# Side-chain swaps in a minibinder against a bacterial GAF domain

The target was a bacterial GAF domain-containing protein, possibly a single domain of it.

Target sequence: MELLIKQLEELISPNEWFVTNLSNASALMMDVIDDISWVGFYVMRAGELVLGPFQGKVACTHIKVGKGACGVCVQGDQTILIEDVSTFPGYIACDAEAKSEIVVPLHDEEGKVIAVLDVDSNSLARFGDQEQELFEALGKVLEKSLWSEKVDA

Starting 64-residue minibinder: RSSRLTADVRIEGRTLRIRFRRGGAVIVIRIRADEDDSADAYDERIARLPEEFREAARRALRRQ

Predicted complex (target, then binder):
Amino acid sequence: MELLIKQLEELISPNEWFVTNLSNASALMMDVIDDISWVGFYVMRAGELVLGPFQGKVACTHIKVGKGACGVCVQGDQTILIEDVSTFPGYIACDAEAKSEIVVPLHDEEGKVIAVLDVDSNSLARFGDQEQELFEALGKVLEKSLWSEKVDA
Amino acid sequence: RSSRLTADVRIEGRTLRIRFRRGGAVIVIRIRADEDDSADAYDERIARLPEEFREAARRALRRQ
Repeated sequence: MELLIKQLEELISPNEWFVTNLSNASALMMDVIDDISWVGFYVMRAGELVLGPFQGKVACTHIKVGKGACGVCVQGDQTILIEDVSTFPGYIACDAEAKSEIVVPLHDEEGKVIAVLDVDSNSLARFGDQEQELFEALGKVLEKSLWSEKVDA
Repeated sequence: RSSRLTADVRIEGRTLRIRFRRGGAVIVIRIRADEDDSADAYDERIARLPEEFREAARRALRRQ
């Protein structure tokens, strides 16, 4: 856990374009974290989440606030852990093989949700309390890459 | 009618942990209050959730 956080801190350049930073972050997380099938970001633009950098299969390009795991995460400003995505109310089935998911909100400097970190696994119940602590810590490192961008909630 | 969404809550220090269940599905939300937050901090965070989640969480909190 702490090793990945330090690796990511070293990988992220403070003045680098967020696409570069988050692309490398997605690649690192996909390489290091076992038993995940998708890892990436959705960024708030014009009132909805729009697909950002990621690793994995083709994904939904736009997600409405309040819809799916990512949309509920933004609306509630809370990390969402889903043990079985097939049973989540309003779940958008972008990947039929995904079974569990964690979604972490990313904030601007004022505490407004401006993006999400989204991680899928093809195993049921892949993400628990330990993973929540890890991904929330990673999110705090990664959200800084978005602070120079104009994003819309 | 589908299975009713139910919730179980636990308070661990400053963190409210809510476990939502529908059939076999489980969704977990943790709400952490800062030291300066009022007693209403959990309710304000819960109020932002979609209606179904909000109602289940509030029922579970009333049982505390």

The site lay around a target strand formed by Ile80, Leu81 and Ile82. Nearby loops and helices supplied nonpolar residues (Val72, Phe88, Pro89), a polar stretch from Gln75 to Gln78, and acidic residues such as Asp129 and Glu136.

All structures and changes in binding were computed, not measured. Each step made two swaps in the reference, the best binder up to that point.

## Step 1: Ile27→Tyr and Val28→Asn

Ile27→Tyr with Val28→Asn weakened the modelled interaction. Both put more polar side chains on the binder's third strand. Neither the starting design nor this variant could be placed reliably on the target, so contacts offered no explanation.

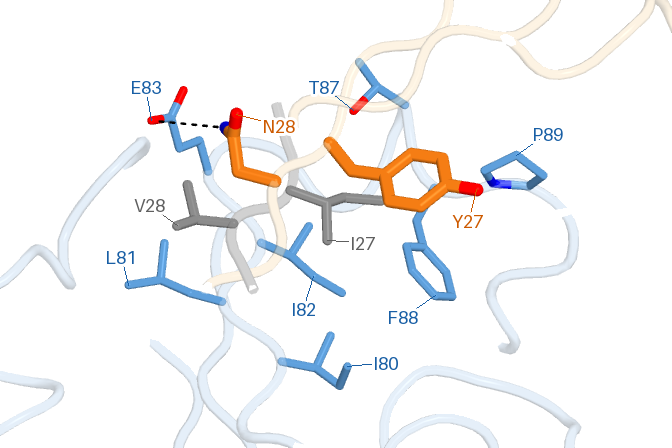
Ile27→Tyr and Val28→Asn near target Leu81, Ile82 and Phe88, with old side chains gray, new ones orange and target residues blue. Dashes in these pictures mark polar contacts in a single prediction; the text goes by what most predictions agree on, which may be fewer bonds.

## Step 2: Ala25→Asn and Arg48→His

The modelled interaction got weaker with Ala25→Asn and Arg48→His. A binder loop gained an amide, and the first helix lost a long, positive side chain. The binding geometry stayed uncertain, leaving the cause open.

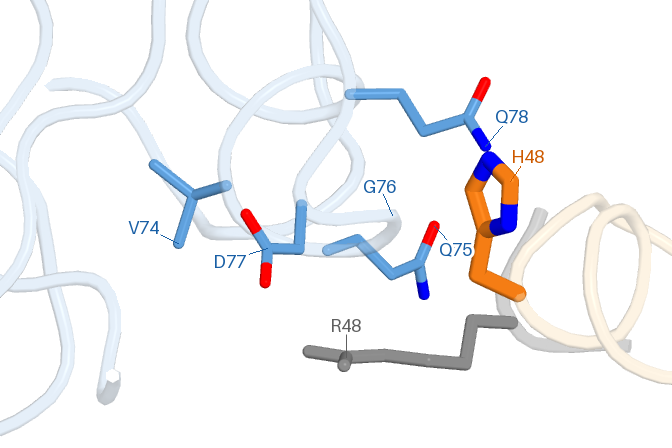
Arg48→His beside target Gln75, Gly76 and Asp77.

## Step 3: Arg30→Asn and Leu49→Val

Arg30→Asn and Leu49→Val gave a weaker modelled interaction, and the starting design remained the reference. The swaps removed a charge from the binder's third strand and shortened a nonpolar loop residue, but no dependable complex showed which mattered.

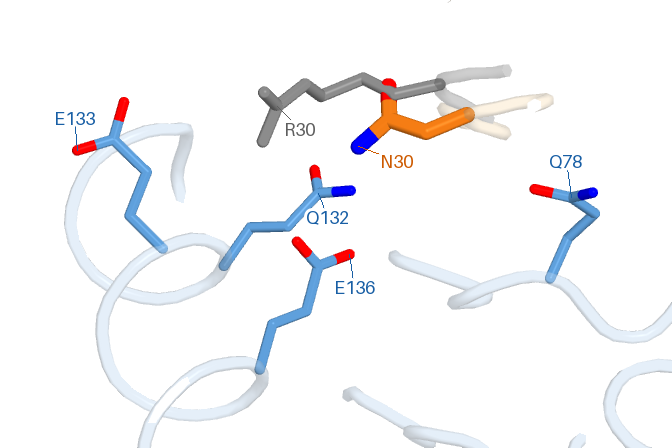
Arg30→Asn near target Gln78, Gln132 and Glu136.

## Step 4: Ala25→Gly and Arg62→Ala

With Ala25→Gly and Arg62→Ala, the modelled interaction got stronger, and both swaps were carried forward. The binder now had a well-defined position, in which the backbone of its Gly25 hydrogen-bonded to target Thr87. Ala62, on the binder's second helix, made no lasting contact. Glycine allows backbone angles that alanine disfavors and may have let the loop settle, although neither swap was tested alone.

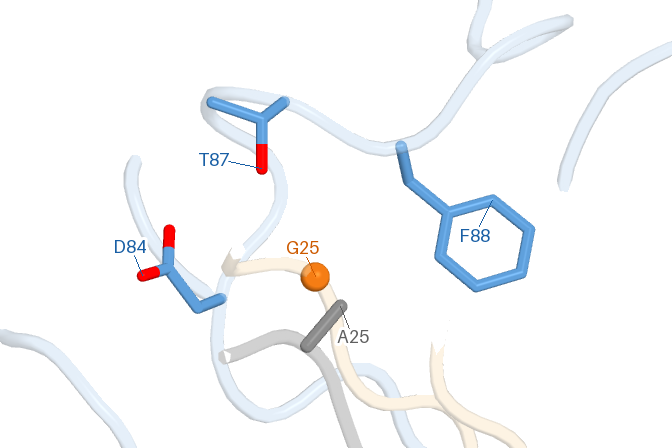
Ala25→Gly near target Asp84, Thr87 and Phe88.

## Step 5: Ile27→Trp and Leu49→His

Ile27→Trp and Leu49→His made the modelled interaction far weaker. Binder Ile27 had rested against target Ile82 and Phe88, while binder Leu49 grazed target Gln75 and Gly76. The variant had no reliable placement. Tryptophan may have been too bulky for the space isoleucine filled, but the polar histidine could also have contributed.

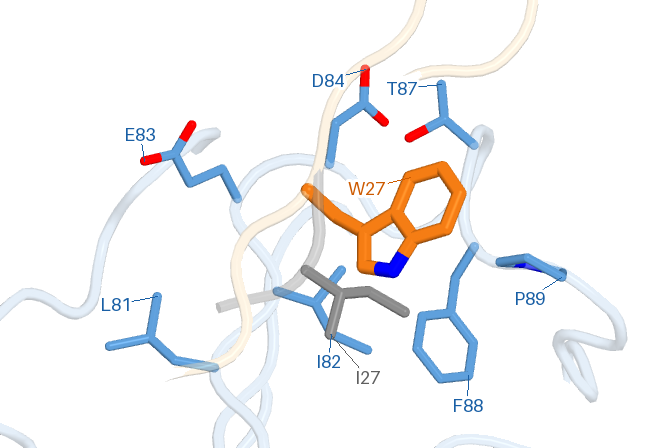
Ile27→Trp beside target Ile82, Thr87 and Phe88.

## Step 6: Val28→Thr and Arg58→Glu

The modelled interaction was essentially unchanged by Val28→Thr and Arg58→Glu, so neither was kept. Binder Thr28 preserved valine's backbone hydrogen bond with target Leu81 but not its packing, and binder position 58 had no regular partner before or after. The salt bridge to target Asp129 passed from binder Arg17 to Arg30, perhaps a roughly even trade.

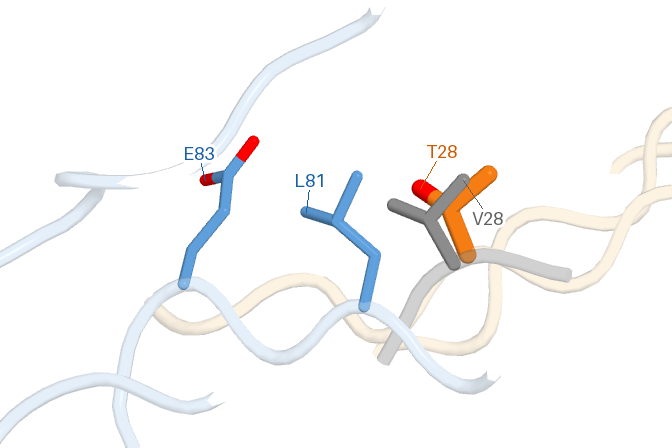
Val28→Thr beside target Leu81 and Glu83.

## Step 7: Arg48→Tyr and Pro50→Ile

Arg48→Tyr with Pro50→Ile sharply weakened the modelled interaction and left the binder's position uncertain. Binder Arg48 had made a backbone hydrogen bond to target Gln75, lain against Gly76 and formed a salt bridge with Asp77. Binder Pro50 had nestled against target Val72 and Gln75. Tyrosine lacks arginine's charge, and isoleucine does not restrain a loop as proline does, so either loss could have mattered.

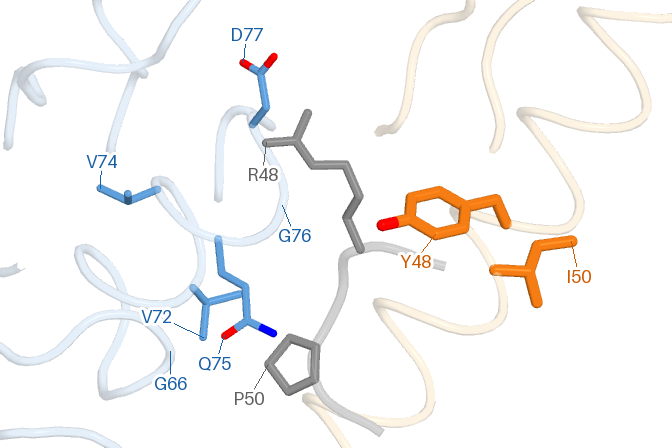
Arg48→Tyr and Pro50→Ile overlaid on the reference pose, near target Val72, Gln75 and Asp77.

## Step 8: Val28→Ile and Arg48→Ser

A weaker modelled interaction followed Val28→Ile and Arg48→Ser, with no trustworthy complex. Isoleucine could in principle have kept valine's backbone bond with target Leu81, whereas serine could not replace the salt bridge to target Asp77. That made the arginine swap the likelier cause, though it was not isolated.

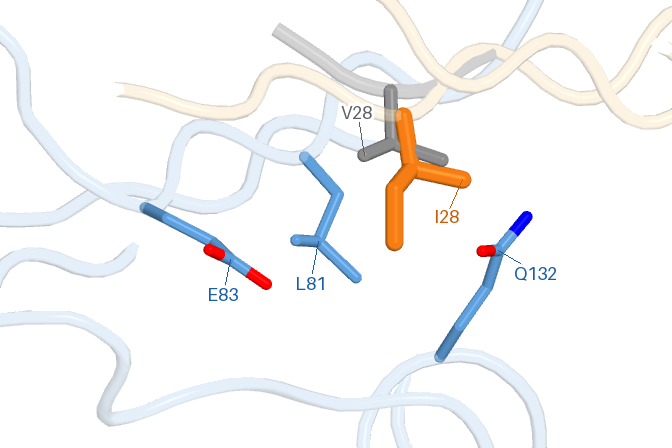
Val28→Ile near target Leu81, Glu83 and Gln132.

## Step 9: Arg45→Gln and Arg48→His

Arg45→Gln and Arg48→His left the modelled interaction weaker. Binder Arg45 had only skimmed target Gly76 and Gln78, while binder Arg48 engaged that stretch closely. The variant could not be positioned with confidence, possibly because the shorter, mostly neutral histidine was a poor partner for target Asp77.

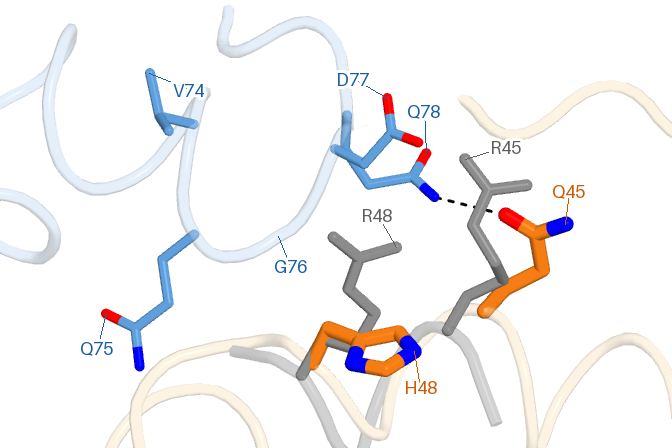
Arg45→Gln and Arg48→His along target Val74 to Gln78.

## Step 10: Arg45→Ala and Leu49→Phe

Arg45→Ala and Leu49→Phe strengthened the modelled interaction, and this variant became the reference. Binder Ala45 kept arginine's light contact with target Gly76 and Gln78. Where leucine had only brushed the surface, binder Phe49 packed against target Val72, Gly76 and Gln78, and binder Phe53 also gained contact with that valine. The broad ring probably covered the surface better, helped by target Gly76 having no side chain in the way. A contribution from Ala45 could not be excluded.

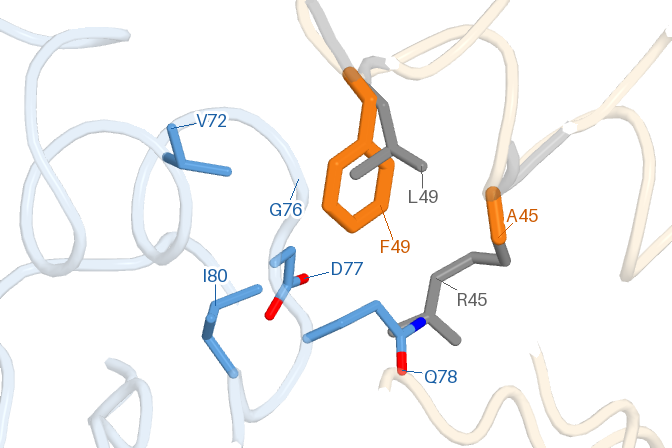
Leu49→Phe and Arg45→Ala near target Val72, Gly76, Gln78 and Ile80.

## Step 11: Arg22→Tyr and Val28→Thr

The modelled interaction weakened with Arg22→Tyr and Val28→Thr. In its binder loop, Tyr22 kept arginine's contact with target Pro89 and added target Thr87. Binder Thr28 retained both the backbone bond and the packing with target Leu81. These contacts did not explain the decline.

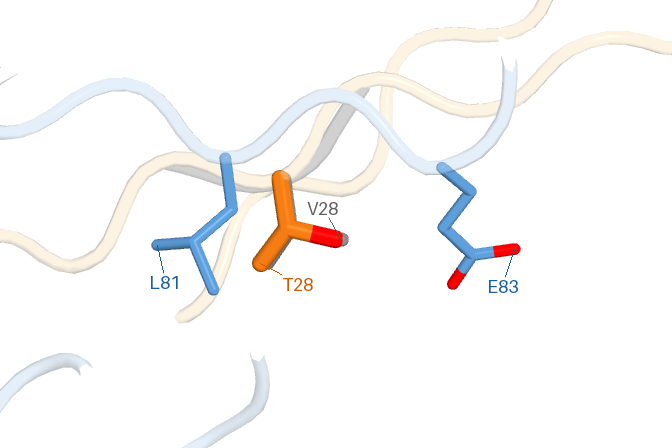
Val28→Thr alongside target Leu81 and Glu83.

## Step 12: Leu5→Val and Phe53→Leu

Leu5→Val and Phe53→Leu left the modelled interaction about level, and the reference stood. Binder Leu5 had leaned on target Pro89, and binder Phe53 on target Val72, Phe88 and Pro89. Their smaller replacements made only glancing contacts, and binder Arg22, Ile31 and Phe49 also lost packing. Backbone hydrogen bonds gained from binder Arg22 and Gly25 to target Thr87 may have compensated.

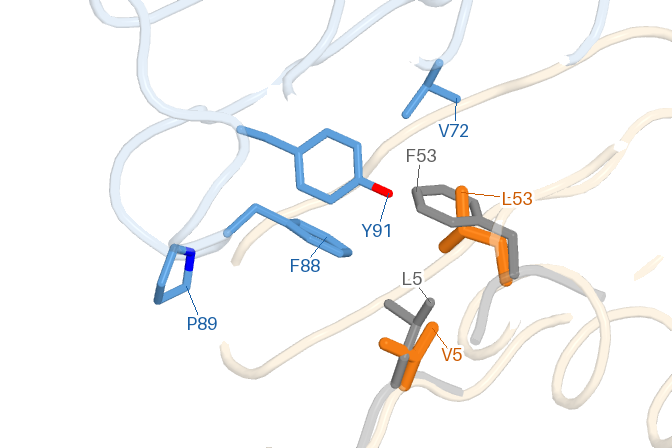
Phe53→Leu and Leu5→Val near target Val72, Phe88, Pro89 and Tyr91.

## Step 13: Val28→Thr and Glu51→Ala

Val28→Thr with Glu51→Ala made the modelled interaction far stronger, and both entered the reference. Binder Thr28 met target Leu81 as valine had, and binder position 51 had no consistent target contact in either form. Next to it, binder Pro50 gained packing against target Gly66.

Removing glutamate's charge and bulk from the start of the second helix may have helped the preceding loop sit closer. Thr28 had brought no gain in its earlier pairings, which pointed toward Ala51 or the combination, but the contacts hardly accounted for so large a change.

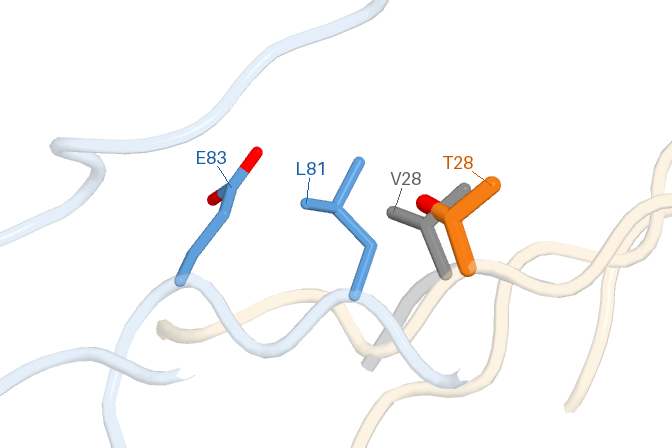
Val28→Thr next to target Leu81 and Glu83.

## Step 14: Ser3→Ala and Arg22→Phe

The modelled interaction became far weaker with Ser3→Ala and Arg22→Phe. Binder position 3 had no stable target partner, and binder Phe22 touched target Thr87 as well as Pro89. However, binder Phe49 lost its packing against target Val72, Gln78 and Ile80, suggesting that fitting the new ring shifted the binder elsewhere.

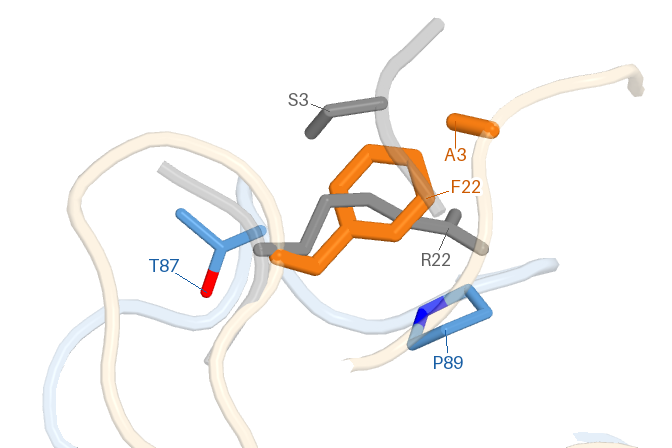
Arg22→Phe and Ser3→Ala with target Thr87 and Pro89.

## Step 15: Arg22→Phe and Asp37→Glu

Pairing Arg22→Phe with Asp37→Glu also greatly weakened the modelled interaction. Binder loop position 37 made no persistent contact. Binder Phe22 again met target Thr87 and Pro89, and binder Phe49 lost the same packing. The repeat with a different companion swap implicated Phe22.

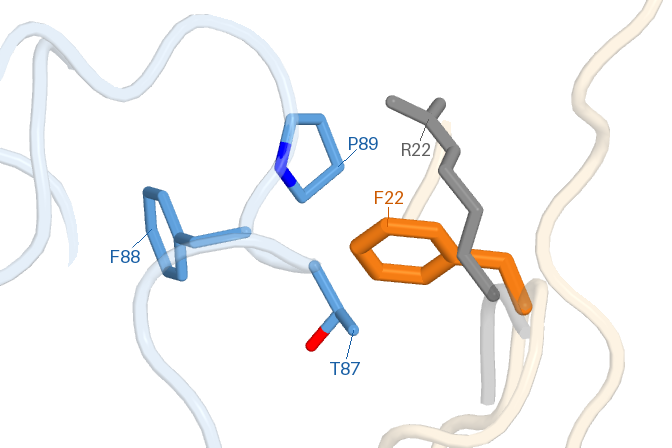
Arg22→Phe beside target Thr87, Phe88 and Pro89.

## Step 16: Arg22→Phe and Arg32→Pro

Arg22→Phe and Arg32→Pro produced a much weaker modelled interaction. Binder Phe22 sat as before, while binder Pro32 exchanged arginine's salt bridge with target Glu136 for a faint contact with target Gln78. Proline also lacks the backbone NH used in strand pairing, a possible further cost. Binder Arg48 lost its hydrogen bond to target Gly76, and binder Phe49 and Glu52 came away from target Ile80 and Pro89, respectively.

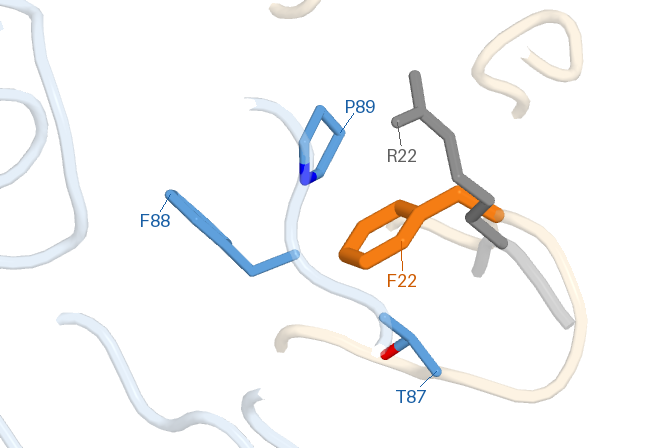
Arg22→Phe near target Thr87, Phe88 and Pro89.

## Step 17: Arg48→His and Phe53→Met

With Arg48→His and Phe53→Met, the modelled interaction got far weaker and the binding geometry became unclear. Histidine may not have sustained arginine's hold on target Gln75 and Gly76. Flexible methionine may also have fitted target Val72, Phe88 and Pro89 less well than the ring, although leucine had been tolerated there in step 12.

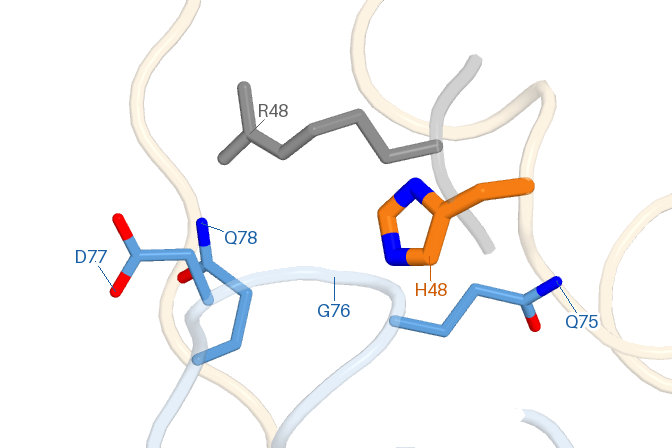
Arg48→His along target Gln75 to Gln78.

## Step 18: Arg48→Ala and Phe49→Lys

Arg48→Ala and Phe49→Lys weakened the modelled interaction by a wide margin, leaving no reliable placement. Alanine removed most of the side chain that had lain against target Gly76. Lysine put a charge where a ring had covered target Val72, Gly76, Gln78 and Ile80, probably a poor match for that partly nonpolar patch.

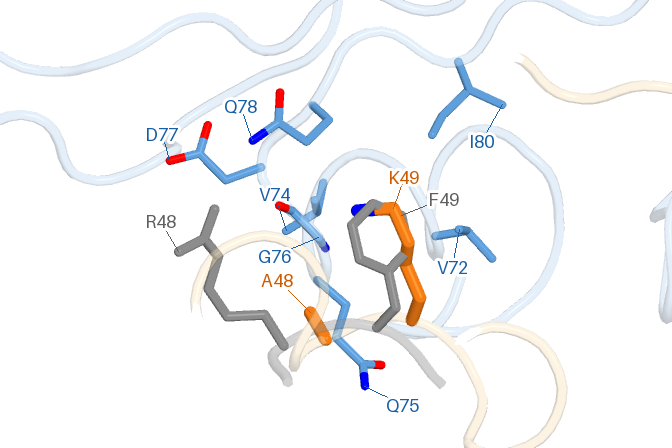
Phe49→Lys and Arg48→Ala overlaid on the reference pose, near target Val72, Gly76 and Ile80.

## The swaps carried forward

The best design came from step 13 and was predicted to bind far more strongly than the start, with a confidently modelled interface. It carried Ala25→Gly, Val28→Thr, Arg45→Ala, Leu49→Phe, Glu51→Ala and Arg62→Ala.

Final sequence: RSSRLTADVRIEGRTLRIRFRRGGGVITIRIRADEDDSADAYDEAIARFPAEFREAARRALARQ

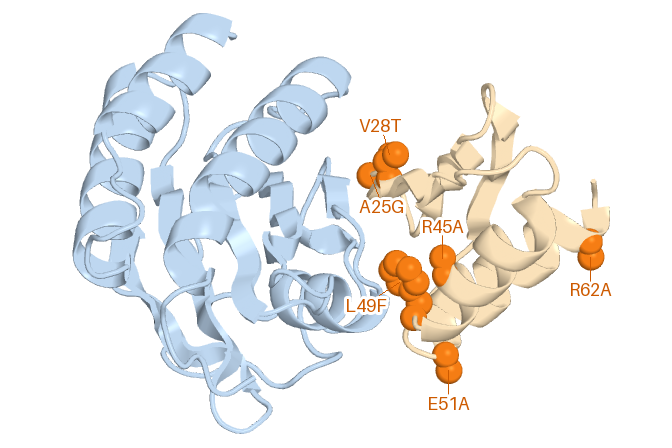
The final complex, with the target pale blue, the binder pale orange and side chains that differ from the start as orange spheres.

The predictions favored a binder that paired its backbone with the target's, through binder Val26 and Thr28 opposite target Glu83 and Leu81. Along that strand, branched nonpolar side chains supplied the packing: binder Ile27 met target Ile82 and Phe88, and binder Ile29 and Ile31 covered the area around target Gln78 and Ile80. Positive binder Arg30 and Arg32 matched target Asp129 and Glu136.

Beside the strand, the predictions favored binder Arg48 against target Gln75 and Gly76, followed by aromatic Phe49 and rigid Pro50 around target Val72. Binder Leu5, Arg22, Glu52 and Phe53 gathered around target Pro89. Small residues at binder positions 25 and 51 accompanied predicted gains.

Predicted binding fell in every variant that replaced binder Arg48, put an aromatic ring at binder position 22 or 27, placed histidine or lysine at 49, or removed arginine from 30 or 32. Because swaps always came in pairs, the repeated patterns gave the firmest guidance: the predictions favored keeping binder Arg48, keeping rings out of position 22, and preserving the packing of Phe49.